Nanobody variants against an archaeal protein tyrosine phosphatase

A proline sits on the helical surface where this nanobody is modelled to meet its target, a protein tyrosine phosphatase from Archaea. Around its ring, nonpolar side chains mingle with arginines and glutamates.

Target sequence: MVKRILFVCSGNIHRSPTAAKMFKDRKGFEVRSAGTSFGVLNPVGAELIRWADKIFVMEEEHREIIVRRYPEAALKITVLGIEDNYYRDDPQLKAILKEKLESYFNSQ

Starting binder sequence: QLQLVESGGGLVQAGGSMRLSCAASGSIIKYVMGWHRQAPGKQRELVAAIYQDQAGYDDSVKGRFTISRDNTKNTVYLQMNSLKVEDTAVYYCARIELGPGVKVYWGQGTQVTVSS

Predicted complex (target, then binder):
Amino acid sequence: MVKRILFVCSGNIHRSPTAAKMFKDRKGFEVRSAGTSFGVLNPVGAELIRWADKIFVMEEEHREIIVRRYPEAALKITVLGIEDNYYRDDPQLKAILKEKLESYFNSQ
Amino acid sequence: QLQLVESGGGLVQAGGSMRLSCAASGSIIKYVMGWHRQAPGKQRELVAAIYQDQAGYDDSVKGRFTISRDNTKNTVYLQMNSLKVEDTAVYYCARIELGPGVKVYWGQGTQVTVSS
Repeated sequence: MVKRILFVCSGNIHRSPTAAKMFKDRKGFEVRSAGTSFGVLNPVGAELIRWADKIFVMEEEHREIIVRRYPEAALKITVLGIEDNYYRDDPQLKAILKEKLESYFNSQ
Repeated sequence: QLQLVESGGGLVQAGGSMRLSCAASGSIIKYVMGWHRQAPGKQRELVAAIYQDQAGYDDSVKGRFTISRDNTKNTVYLQMNSLKVEDTAVYYCARIELGPGVKVYWGQGTQVTVSS
């Protein structure tokens, strides 16, 4: 049984791809990243919402954007509370992601 | 205390239709309102949700079920058409309050039984 996890930030450049990369090889998980902004390479849409069993968003605004369009996703979403202050693979960003997510990925 | 009271359930033949209602004792306007269902031996699963003017559905019911609301009556509806035996479940109304810790308020449920 594979649990499908979607990480979401605005641009899908720094925060959500870092999270996806960190956890992509965890046994029992399939992980993707997406963005809420117009014109991003992997935008959040109906297919990704349907695909995901669990959605981690970086900020409350990302949850609001998703739920406005896809209210069915409301109970799939957890807000991590990680601000747009990091480049991709920043060691501080990785430490924060590990702190917030390690127990989730270990409890499966 | 918020109360959610479901009604409209019962026995129906496969292929038939049924409309569920959920009367809330308080406002539903600013919340995600939803219908979930739980069949015997299964986990509770989302059926449909509505927020503002947008509705979303589980794939198993898309095209057959319609969620709607009447804000003046604080009531949410689920119109169920082309019912199948697999739709047999207890149906729960939910009010979902988004925040740091998501709060979900559930109704007591209404039984829907679809016979072949």

All structures and binding effects here come from computed models of the complex, not from measurement. Numbering runs sequentially along each chain and follows no antibody scheme.

The proline is target P71, and in the starting model binder A49, Y51 and Q54 of CDR2 rest against it. CDR1 reaches target A74, CDR3 lies along target R63, V67 and L75, and the framework meets target R50 and E72. Each mutant is made from, and compared with, the template, meaning the best design so far.

Swap in V32→N and the nanobody ends up a much weaker predicted binder. In the template, this CDR1 valine sits against the methyl group of target A74, whereas the mutant cannot be placed on the target with confidence. An amide probably pays to shed water here without finding a hydrogen-bond partner.

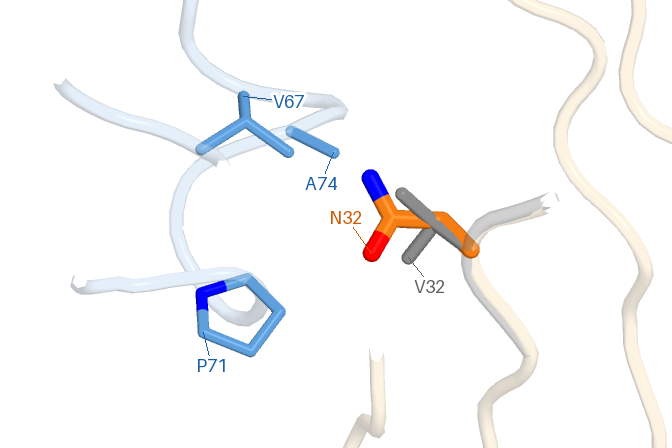
V32→N laid onto the template's pose, with the old side chain in gray, the new one in orange and target V67, P71 and A74 in blue. Each close-up shows one of several predicted models, with close polar atoms joined by dashes; the text follows the consensus of the predictions, so the two can differ.

Put simply, A49→T with V102→I is predicted to make this binder stick far less tightly. Binder A49 lies against target P71, while V102 in CDR3 only grazes target R63 and L75. Both substitutions add bulk, so crowding is plausible, but the mutant yields no reliable pose and neither change can be singled out.

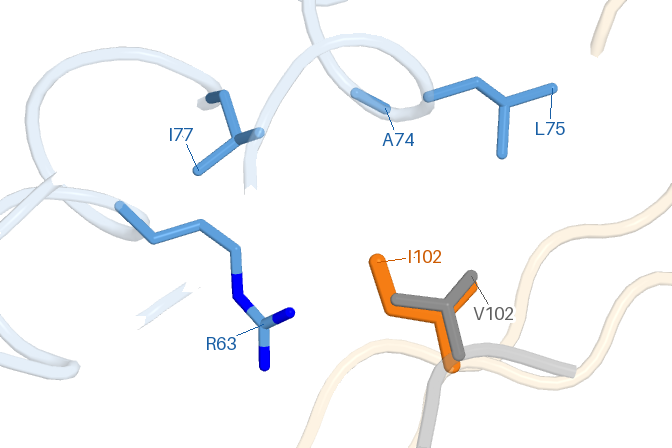
V102→I laid onto the template's pose, near target R63, A74, L75 and I77.

With Y51→R, the computed affinity for the target falls sharply. The binder's tyrosine spans target V67, R68 and P71, and the arginine mutant has no dependable docked arrangement. A positive charge is likely a poor match for a nonpolar patch that already has an arginine beside it.

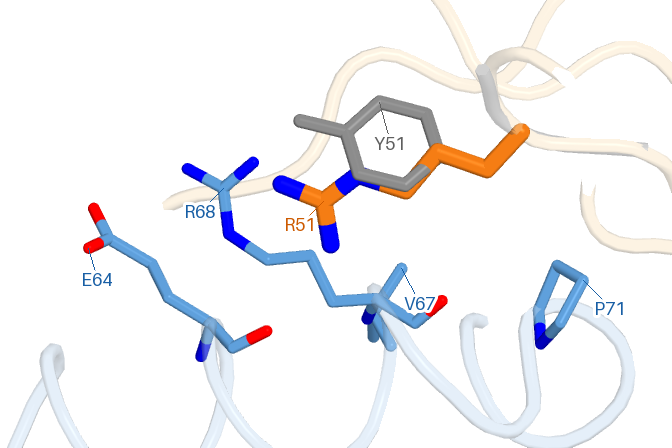
Y51→R overlaid on the template's pose, with target E64, V67, R68 and P71.

Swap in Q54→R and the model gives a stronger binder. Arginine keeps the glutamine's contact with target P71, and binder I96 in CDR3 now also reaches target A74. The longer side chain may settle the binder a little differently, though that is an inference. This mutant becomes the template.

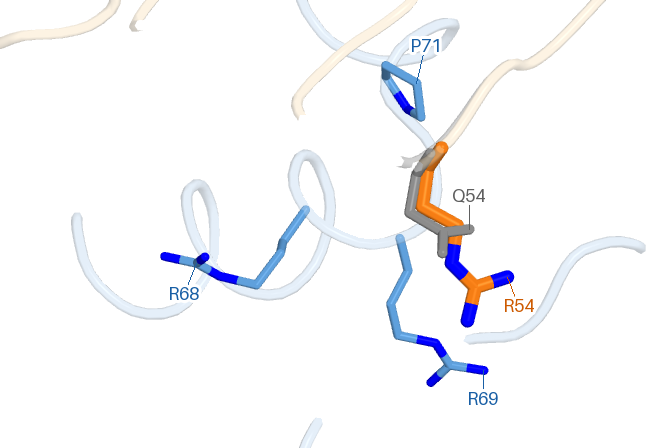
Q54→R beside target R68, R69 and P71.

Put simply, V102→D makes the modelled binder hold the target far less tightly. The valine only brushes target R63 and L75; the aspartate forms a salt bridge with R63, and binder W106 gains contact with L75. One reading is that a carboxylate so near the nonpolar L75 costs more in lost hydration than the ion pair returns.

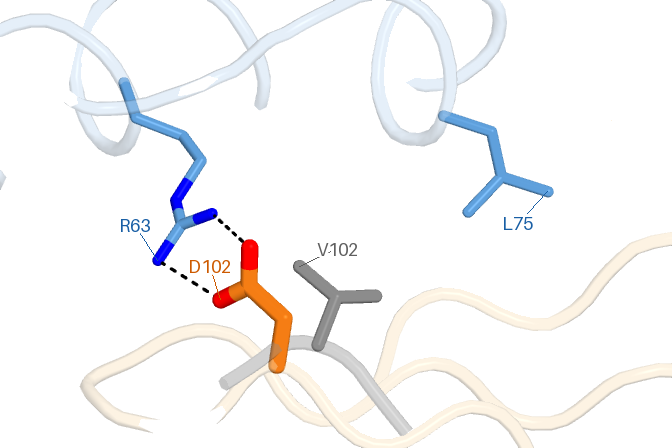
V102→D with target R63 and L75.

With Y51→W, predicted affinity drops steeply. In this template the tyrosine hydrogen-bonds to target E64 as well as covering V67, R68 and P71. Tryptophan retains the packing but loses that bond, and binder R54 ends up near the like charge of target R69. The larger ring may not fit without disturbing the rest of CDR2.

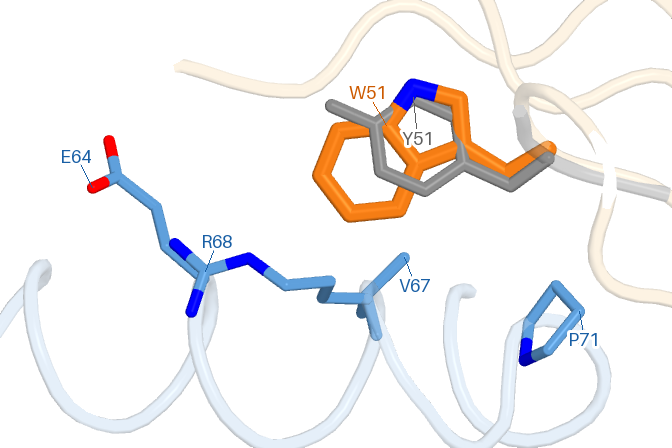
Y51→W among target E64, V67, R68 and P71.

Swap in L98→K and the binder is expected to be much weaker. This CDR3 leucine leans on target R63 and V67, and with lysine there the prediction finds no convincing complex. The substitution presumably spoils a hydrophobic contact while bringing a positive charge up to R63.

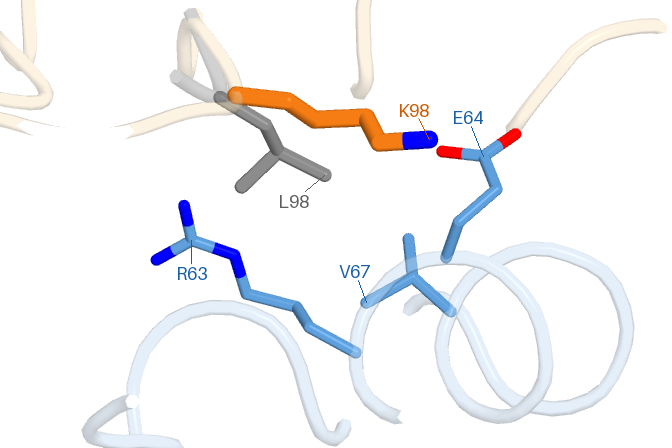
L98→K superimposed on the template's pose, with target R63, E64 and V67.

Put simply, Q52→E loosens the binder's predicted grip. In the template, this CDR2 glutamine has only slight contact with target R68, and glutamate turns that into a salt bridge. The contacts do not explain the loss, although exposed ion pairs often gain little because water already serves both charges well.

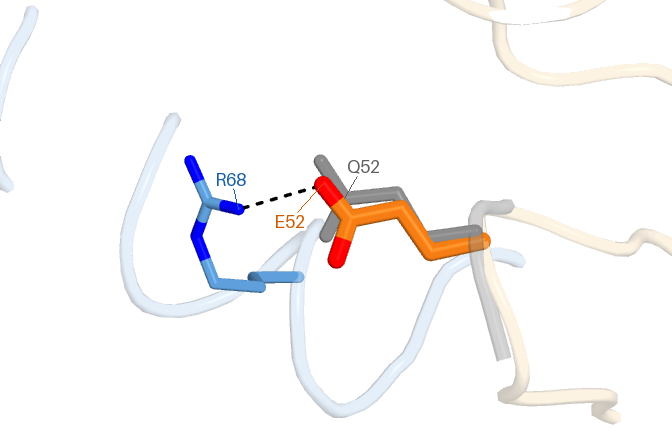
Q52→E next to target R68.

With Y51→F and V104→T together, the modelled affinity falls. Phenylalanine stays on target R68 and P71 but gives up the hydrogen bond to E64 and the contact with V67. In CDR3, valine rests on target L75, which the more polar threonine hardly reaches. Thinner nonpolar packing at either position could be responsible.

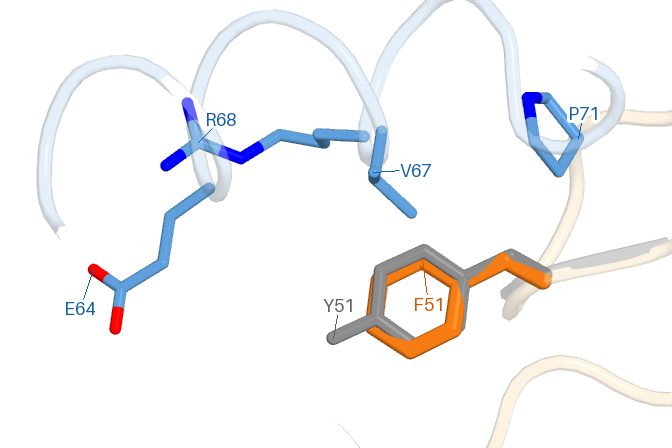
Y51→F with target E64, V67, R68 and P71.

Swap in Y51→L and the nanobody is predicted to bind much like the template, which stays unchanged. Leucine keeps target V67 and P71 while losing E64 and R68, and binder A49 picks up target E72. The hydrogen bond to E64 therefore looks dispensable. Across the substitutions at binder position 51, what seems to count is covering V67 and P71 without charge or excess bulk.

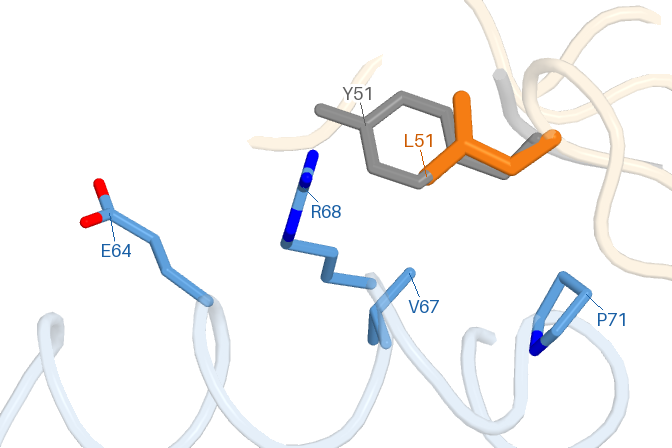
Y51→L with target E64, V67, R68 and P71.

Put simply, G101→I makes this binder stick more tightly in the prediction. Neither residue at this CDR3 position has a lasting contact with the target, and the only new feature is binder R54 approaching target R69, which should be repulsive. The contacts leave the gain unexplained; replacing a flexible glycine might steady the loop. I101 joins R54 in the template.

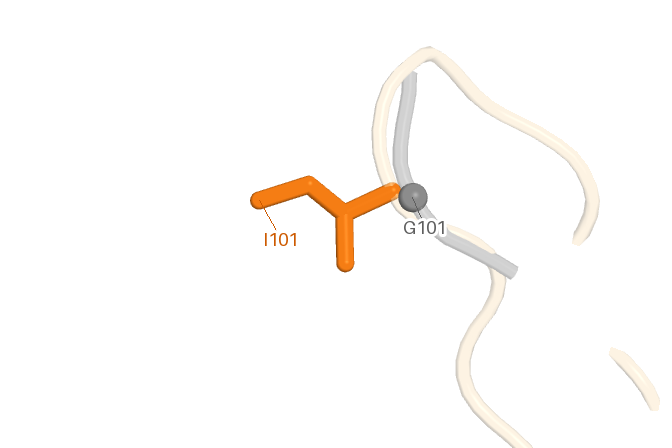
G101→I, with no target residue near enough to be drawn.

With R54→Q and A55→G, the computed affinity rises. Restoring glutamine preserves the contact with target P71 and replaces the charge conflict at target R69 with packing. Binder residue 55 only skims P71, whether alanine or glycine. Relief of repulsion is a reasonable guess, but arginine outperformed glutamine in the starting background, and glycine may help by letting CDR2 bend differently. Both substitutions pass into the template, with their shares of the gain unknown.

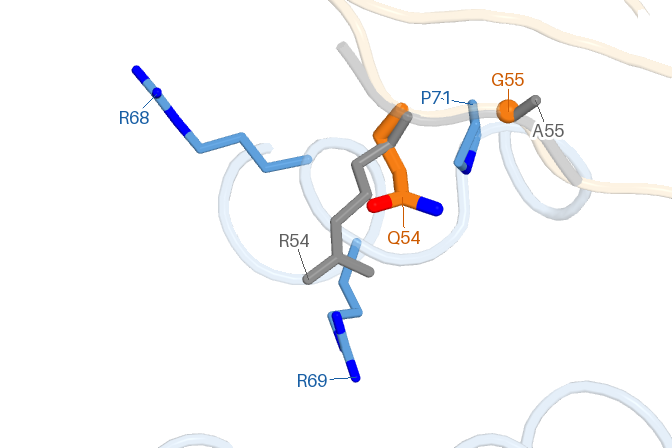
R54→Q and A55→G near target R68, R69 and P71.

Swap in K30→S and P100→T, and predicted binding ends up about level with the template. Binder position 30 in CDR1 makes no persistent target contact before or after. In CDR3, proline lightly touches target E60 and R63, and threonine just E60. Both positions appear peripheral, and neither substitution is kept.

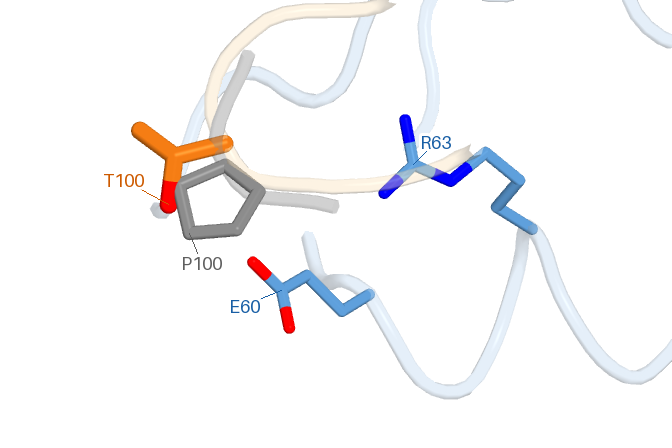
P100→T beside target E60 and R63.

Put simply, G56→N is expected to make the binder stick far less tightly. This CDR2 glycine scarcely meets target P71 and E72. Asparagine hydrogen-bonds to the backbone of target R69 and both bonds to and presses against E72. Elsewhere, binder V32 gains target P71, A49 gains E72 and I96 gains A74, while binder Q54 comes off P71. The added contacts do not account for the result. Possibly the loop needs a backbone shape that favors glycine, or a side chain here forces a poorer seating.

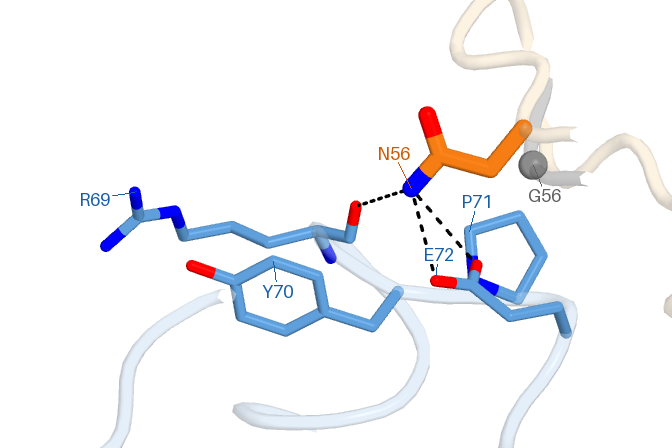
G56→N with target R69, Y70, P71 and E72.

With P100→V, the predicted affinity stays about where it was. Valine retains the proline's glancing contact with target E60 and drops the one with R63. A branched nonpolar side chain apparently finds little to bury here, and the template keeps its proline.

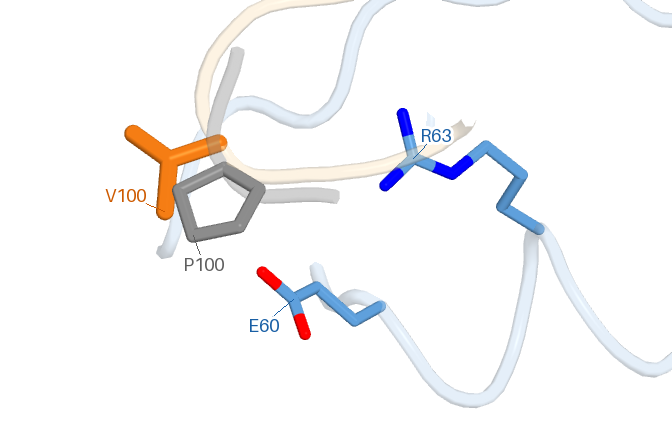
P100→V beside target E60 and R63.

Swap in P100→R and the modelled binder again performs much like the template. Arginine could in principle pair with target E60 or repel R63, both of which the proline brushes. It merely grazes E60, with no salt bridge, and is not carried forward.

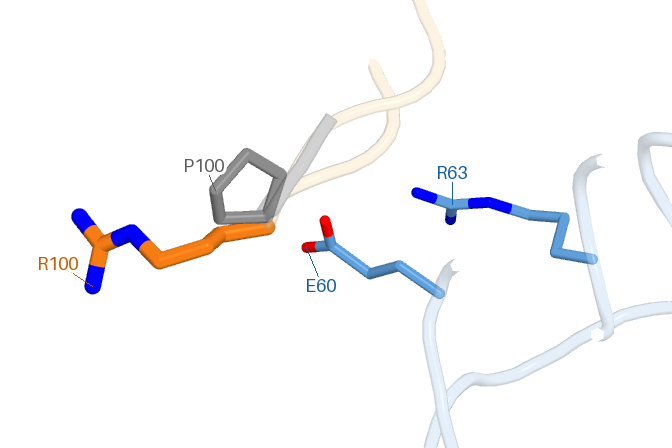
P100→R beside target E60 and R63.

Put simply, P100→S leaves the binder sticking about as before in the prediction. The faint contact with target E60 remains and that with R63 goes. Since small, branched and charged residues all fare alike, this side chain probably faces mostly solvent. The template is unchanged.

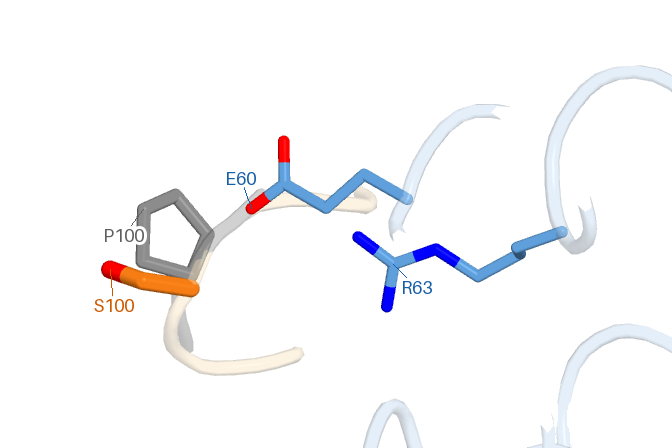
P100→S beside target E60 and R63.

The best design overall is the template that came from R54→Q with A55→G: QLQLVESGGGLVQAGGSMRLSCAASGSIIKYVMGWHRQAPGKQRELVAAIYQDQGGYDDSVKGRFTISRDNTKNTVYLQMNSLKVEDTAVYYCARIELGPIVKVYWGQGTQVTVSS

It differs from the start only by A55→G and G101→I, since position 54 has returned to glutamine. It is predicted to bind far better than the starting design, and its interface is modelled with confidence.

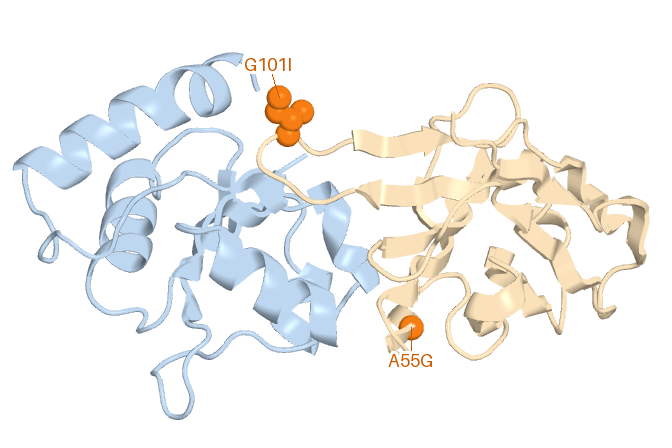
The whole final complex, with the target in pale blue, the binder in pale orange and the changes from the start, A55→G and G101→I, as orange spheres.

The predictions favor a binder that covers the target's nonpolar V67, P71, A74 and L75 with uncharged side chains of fitting size. That means valine at binder position 32 against A74, alanine at 49 against P71, tyrosine or leucine at 51 across V67 and P71, leucine at 98 on R63 and V67, and I96 and V104 on L75. Around this core, binder Q54 lies on target R69 and P71, L46 meets target E72, the G99 backbone hydrogen-bonds to target R63, and D59 pairs with target R50. The models also prefer isoleucine to glycine at binder position 101, Q54 together with G55, and glycine to asparagine at 56, while position 100 accepts varied chemistry.

They disfavor an amide at binder position 32, positive charge at 51 or 98, a ring as large as tryptophan at 51, and the pairs T49 with I102 and F51 with T104. Acidic residues at 52 and 102 are also predicted to weaken binding, even though each forms a salt bridge with a target arginine.